The target is a PE domain-containing protein: MTDQQTTAENAHDAAIAAAEAIRTLNHLTFSKGWAESRPGDVSAVASSLLRLAEGLPQALTQLYAELDRLDQADAIRMDNGQEPAVAAGQTLAAIERTRAYAEQMRSTLTTAAQGLDHMGGHYQADEDEEL

The starting design is a 68-residue minibinder: SLSEFEKQAKKAELKGLIFQYEFVIEYNQGALARIEDKDSKKAKAIQKAIEKLKQLIEMAKKMLEELN

This is the structural model for those sequences.
Amino acid sequence: MTDQQTTAENAHDAAIAAAEAIRTLNHLTFSKGWAESRPGDVSAVASSLLRLAEGLPQALTQLYAELDRLDQADAIRMDNGQEPAVAAGQTLAAIERTRAYAEQMRSTLTTAAQGLDHMGGHYQADEDEEL
Amino acid sequence: SLSEFEKQAKKAELKGLIFQYEFVIEYNQGALARIEDKDSKKAKAIQKAIEKLKQLIEMAKKMLEELN
Repeated sequence: MTDQQTTAENAHDAAIAAAEAIRTLNHLTFSKGWAESRPGDVSAVASSLLRLAEGLPQALTQLYAELDRLDQADAIRMDNGQEPAVAAGQTLAAIERTRAYAEQMRSTLTTAAQGLDHMGGHYQADEDEEL
Repeated sequence: SLSEFEKQAKKAELKGLIFQYEFVIEYNQGALARIEDKDSKKAKAIQKAIEKLKQLIEMAKKMLEELN
């Protein structure tokens, strides 16, 4: 299952796999999912989420570009009677605002990852070794 | 004190809306400039949308002024 998901052959399947990976992460870290975790485990997940956040602005820029191209080609049909160019403008503005938020997410997640990079576990085993 | 913080949050929201409306206007103005027949159904729909967005911007600016 997972290997097939990592070899996605089109944009749609790649986006689905990304969403499903986040749902799996949420399951694996809910409540008791972190039972044996250390700051290093939190750091590893945060660093991977930072790489996700670093990629989002480019993905949104490319989504913007394709929708803009479709609109300029008069290739969009609306099911609500709206003029496609008007709807495209509204949608593109929302995509661009989302891209700006993704950049802020990247920036703040960088701070979190940097903080985590300095953290280590403090275990009862270390205290027992001193006894 | 708390009402002042709520005013600043609402001002930020209104400024964000104005930015989005201006973005859509700029996009639609570009689309309109690329249309040869300015009397076409498509061109008229775009012109109408731009006018509505200008009205929404004026309304949002009035709301900002009322928060001062």

The site is a mostly helical surface of the target. From the binder's first helix, Q20 hydrogen-bonds to target R97, F23 lies against target Y64, A93 and E96, and Y27 hydrogen-bonds to target D68 and D71. The binder's second helix covers target A85 and V86 and brings K42 to the target's acidic loop residues D74 and E83. All structures and binding effects described here are computed, and none has been measured.

The first variant makes three replacements in the binder: G16→A, F23→I and I46→V. G16 grazes target R97, F23 rests on target Y64, A93 and E96, and I46 sits against target A85. This combination is predicted to diminish binding. No reliable bound arrangement emerges. The smaller side chains at 23 and 46 may cover the target less well, though the individual effects can't be separated.

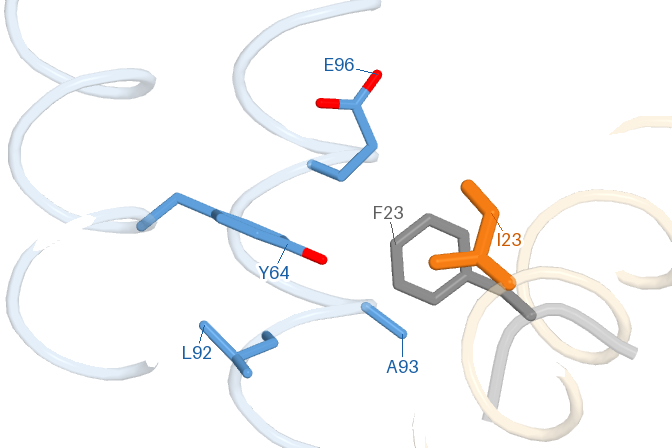
F23→I near target Y64, L92, A93 and E96, with the old side chain in gray, the new one in orange and target residues in blue. Dashes in these pictures mark polar contacts in a single prediction; a bond that most other predictions lack is treated as absent in the text.

Again from the starting design come Y27→K, R34→K and A49→M. Besides its hydrogen bonds, Y27 touches target A88, G89 and L92, while R34 meets target Q72 and A49 meets target V86. The predicted effect is negative, and the binder's placement becomes uncertain. Lysine could complement the nearby aspartates in charge, but it probably cannot stand in for tyrosine's broad ring.

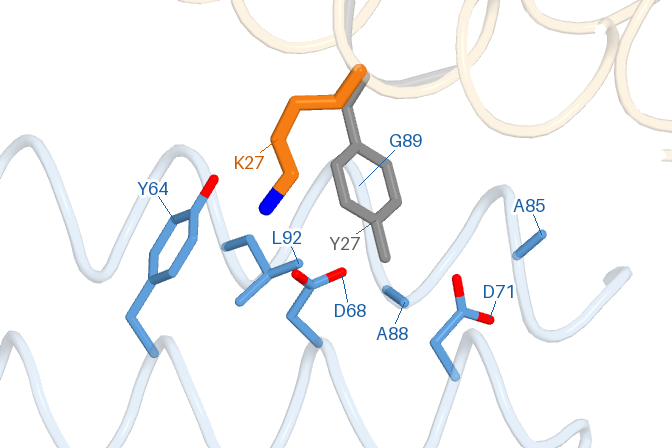
Y27→K, overlaid on the earlier design's pose, with target D68, D71, G89 and L92.

Another variant combines N28→S, I46→R and A49→G. N28 lightly brushes target A85, V86 and G89, and I46 and A49 cover target A85 and V86, respectively. It is predicted to bind worse, with no dependable complex to inspect. Arginine may be a poor match for this nonpolar patch, and glycine tends to loosen a helix.

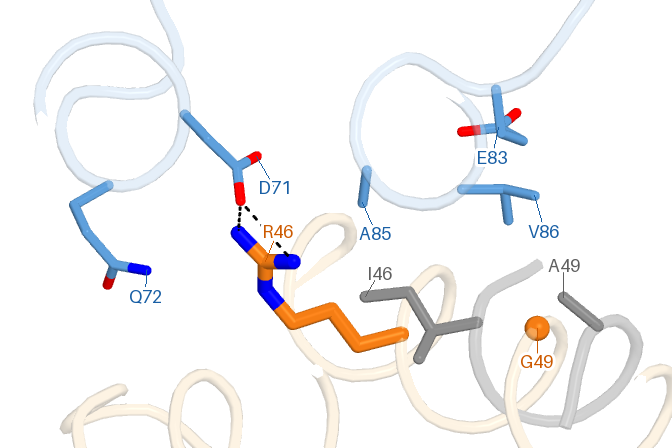
I46→R and A49→G beside target E83, A85 and V86.

Y27→K is next paired with A45→D. Y27 reaches target D68 and D71, and A45 lies against target E83. The modelled interaction gets weaker, and the new contacts can't be assigned. Aspartate could repel target E83, but losing the tyrosine, as in the earlier Y27→K variant, may be explanation enough.

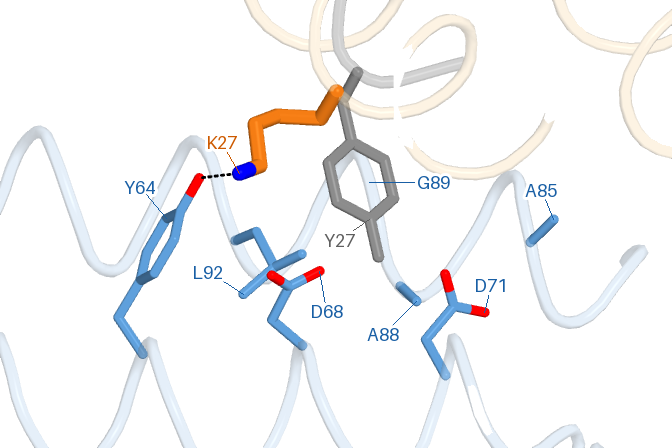
Y27→K among target D68, D71, A88, G89 and L92.

The next replacements are N28→H, A31→S and I46→L. N28 only skims the target around V86, A31 has no consistent partner, and I46 touches target A85. Together they are predicted to boost binding greatly, and all three carry forward into a new best design so far. H28 now rests on target V86 and G89, L46 spans target A85 and V86, and S31 just reaches target D71. Binder K42 gains contact with target A85 but loses its salt bridge to E83, and binder Y27 leaves target A88. A closer fit around V86 seems the likely benefit, though no single replacement can claim it.

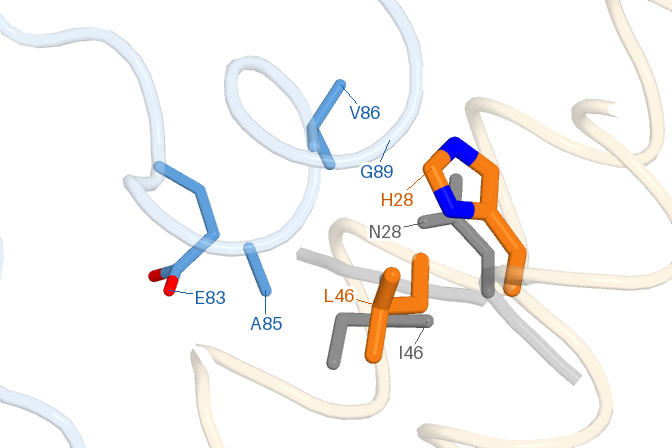
N28→H and I46→L facing target E83, A85, V86 and G89.

On that background come L17→Y, R34→T and A45→Y. L17 grazes target R97, R34 leans on target Q72, and A45 adjoins target E83. The predicted effect is strongly negative. Both tyrosines keep much the same contacts as their predecessors, but T34 hardly reaches Q72, and binder L46 loses target V86. Threonine may be too short, or the bulk at 45 may shift the second helix.

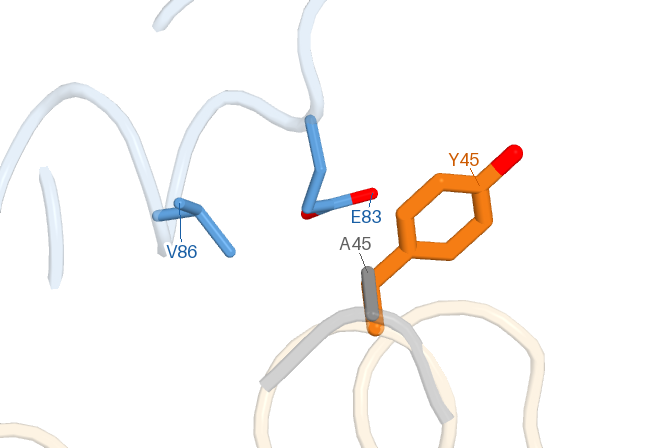
A45→Y next to target E83 and V86.

V24→H, K42→R and A45→Y are tried together. V24 touches target G89, K42 forms a salt bridge with target D74 while lying along E83 and A85, and A45 also meets target E83. This variant is predicted to bind far worse and has no well-defined position on the target. All three side chains grow, so crowding is a plausible cause.

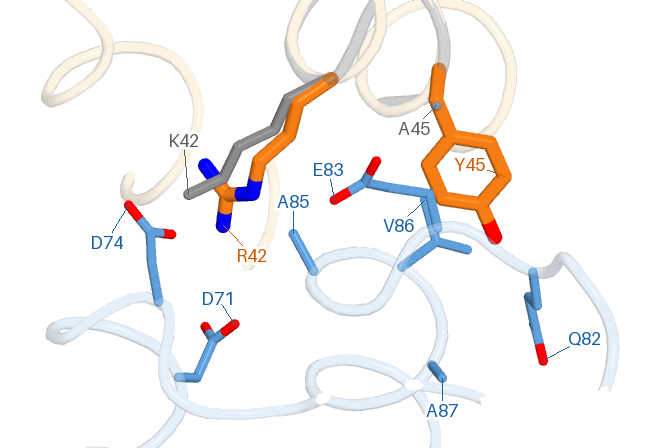
K42→R and A45→Y, superimposed on the earlier design's pose, with target D74, E83, A85 and V86.

H28→K changes only the histidine that sits on target V86 and G89. The modelled interaction gets much weaker, leaving no trustworthy view of the lysine's contacts. A compact ring probably suits this uncharged spot better than a long, flexible chain with a positive tip.

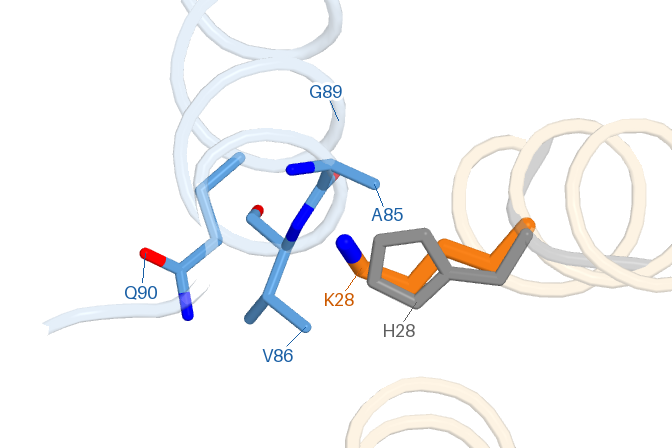
H28→K, placed on the earlier design's pose, near target A85, V86, G89 and Q90.

F23→L replaces the ring that touches target Y64, A93 and E96. Predicted binding is essentially unchanged, and the best design so far keeps F23. Leucine holds on to A93 and E96 but not Y64, while binder V24 picks up target A93. That new contact may offset the loss, and an aromatic ring appears to be optional here.

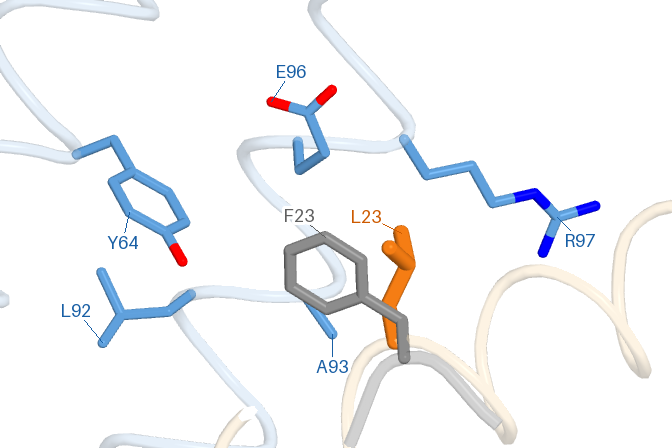
F23→L with target Y64, L92, A93, E96 and R97.

K42→N alters the lysine that pairs with target D74 and runs alongside E83 and A85. It is predicted to diminish binding sharply, and no convincing complex forms. Asparagine is short and neutral, so it presumably supplies neither the reach nor the charge that this acidic loop favors.

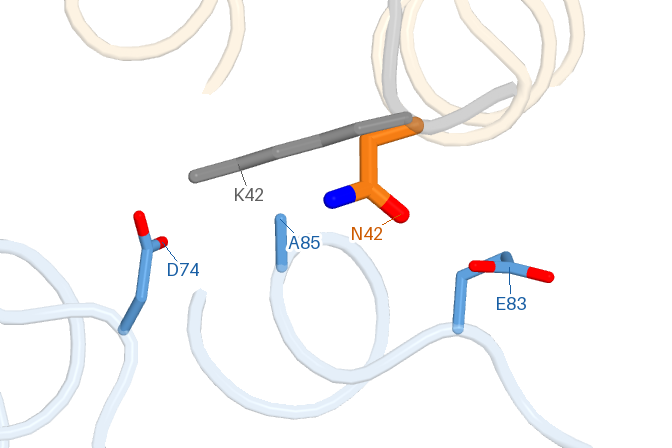
K42→N beside target D74, E83 and A85.

The next variant carries G16→K and L46→R. G16 lies at the edge of contact with target R97, and L46 covers target A85 and V86. It is predicted to bind much worse, with its docking unresolved. Either new positive charge could be responsible, since one is introduced near an arginine and the other over nonpolar side chains.

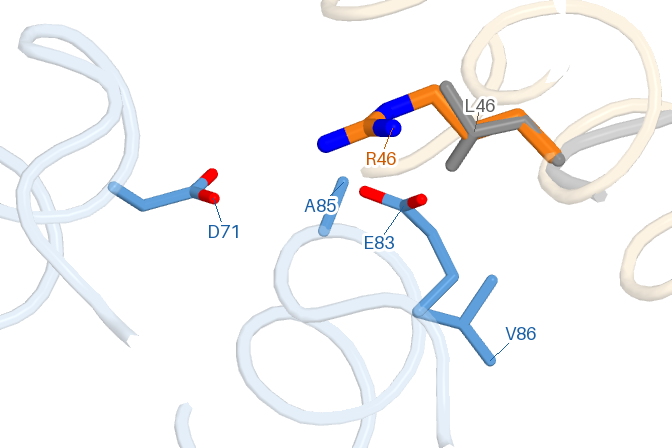
L46→R, overlaid on the earlier design's pose, with target D71, E83, A85 and V86.

L53→N changes a second-helix residue that makes no lasting contact with the target. The predicted effect is positive, and N53 joins the best design so far. The asparagine doesn't engage the target either, but the binder's first helix gains contacts with target R97: a salt bridge from E13, a hydrogen bond from the backbone of G16, and side-chain contact from L17. The effect looks indirect, perhaps a change in how the binder's helices settle together, and the contacts don't reveal how it arises.

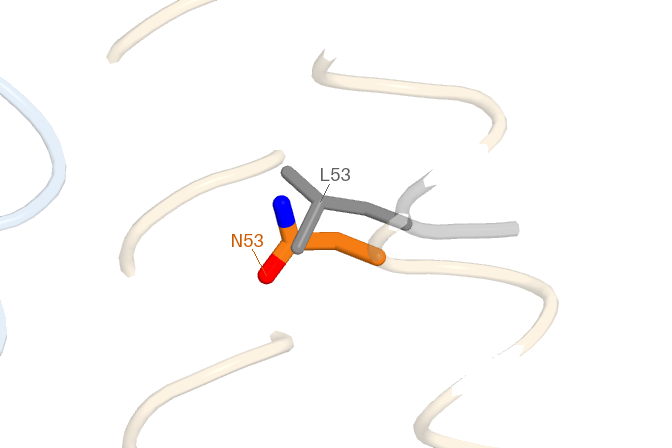
L53→N in the binder, with no target residue near enough to be drawn.

E13→M and L17→M then replace two side chains that touch target R97, one through a salt bridge and one through packing. The modelled interaction gets weaker. M13 has no stable partner and M17 only brushes R97. Binder F19 also loses contact with target E96 and R97, as does binder Q20 with target A94. Removing the charge pair is a likely contributor, although the change at 17 may matter too.

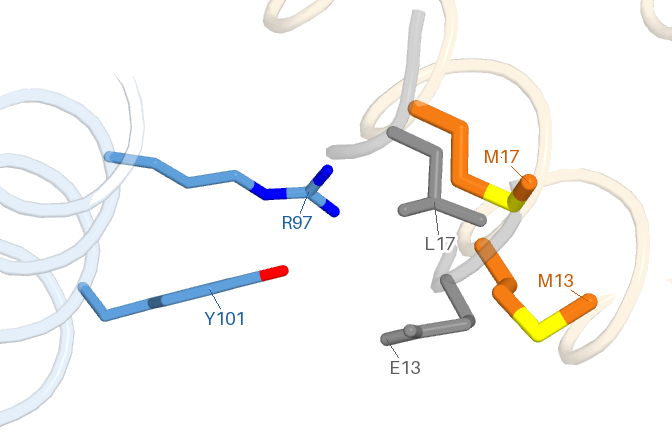
E13→M and L17→M near target R97 and Y101.

Another variant joins E13→M to Q20→R and Y27→F. E13 pairs with target R97, Q20 hydrogen-bonds to that arginine while touching target A93 and A94, and Y27 bonds to target D68 and D71. The set is predicted to diminish binding severely, and the bound geometry is unclear. Arginine at 20 would face a like charge, and phenylalanine lacks the hydroxyl that serves the aspartates, so there are several possible causes besides losing E13.

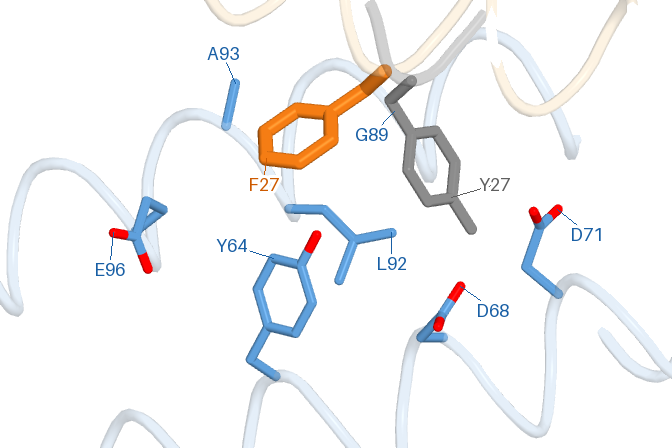
Y27→F with target Y64, D68, D71, G89 and L92.

Q20→E and F23→H change neighbors one helical turn apart. Q20 contacts target A93, A94 and R97, and F23 contacts target Y64, A93 and E96. This variant is predicted to bind better, and both replacements enter the best design so far. Each keeps its predecessor's partners, with E20 now forming a salt bridge to R97 and H23 adding a hydrogen bond to Y64, although binder L17 no longer rests on R97. Similar shapes with better polar pairing probably explain the gain, but its division between the two is unknown.

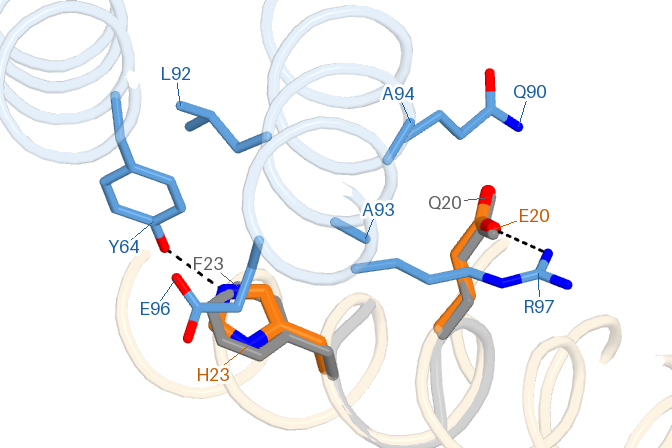
Q20→E and F23→H facing target Y64, A93, A94, E96 and R97.

From there come E20→L, R34→L and L46→I. E20 pairs with target R97, R34 lies against target Q72, and L46 touches target A85. The predicted effect is heavily negative. L20 still meets target A93 and R97 but gives up the salt bridge and the contact with A94. L34 scarcely reaches Q72, I46 keeps A85, and binder Y27 gains a hydrogen bond to target Q72. That bond apparently cannot make up for the losses, of which the charge pair is a leading suspect.

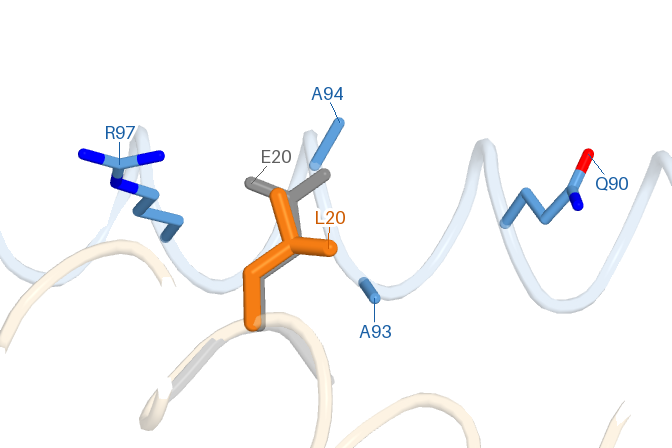
E20→L beside target Q90, A93, A94 and R97.

The best design overall carries Q20→E, F23→H, N28→H, A31→S, I46→L and L53→N. It is predicted to bind far better than the starting design, and its interface is modelled with confidence.

Its sequence is: SLSEFEKQAKKAELKGLIFEYEHVIEYHQGSLARIEDKDSKKAKALQKAIEKNKQLIEMAKKMLEELN

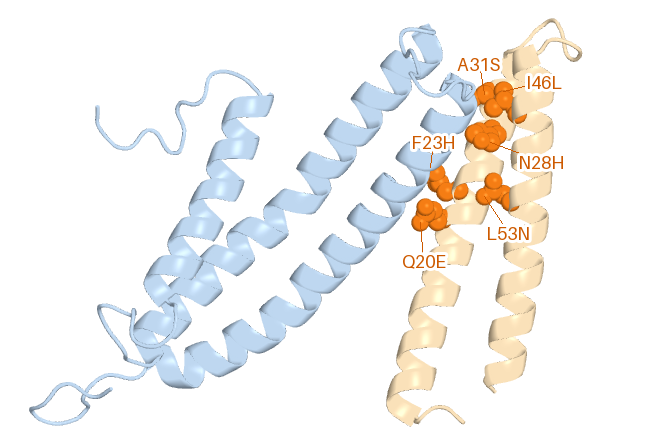
The whole final complex, with the target in pale blue, the binder in pale orange and side chains that differ from the start as orange spheres.

Against this target, the predictions favor a binder that matches the charges at both ends of the site and fits closely between them. At one end, glutamates at binder positions 13 and 20 pair with target R97, supported by F19 and the backbone of G16. At the other, lysine at 42 reaches target D74. In between, the favored choices are tyrosine at 27 for target D68 and D71, and histidine at 23 for target Y64, although phenylalanine and leucine are also tolerated there. The target's A85, V86 and G89 patch suits histidine at 28, leucine at 46 and alanine at 49, while arginine at 34 maintains contact with target Q72. Away from the interface, asparagine at 53 is predicted to help indirectly.

The clearest things to avoid, each tested alone, are lysine at 28 and asparagine at 42. Combined replacements also argue, less directly, against losing Y27 or either glutamate, shortening R34, placing arginine at 46, and putting a bulky or acidic side chain at 45.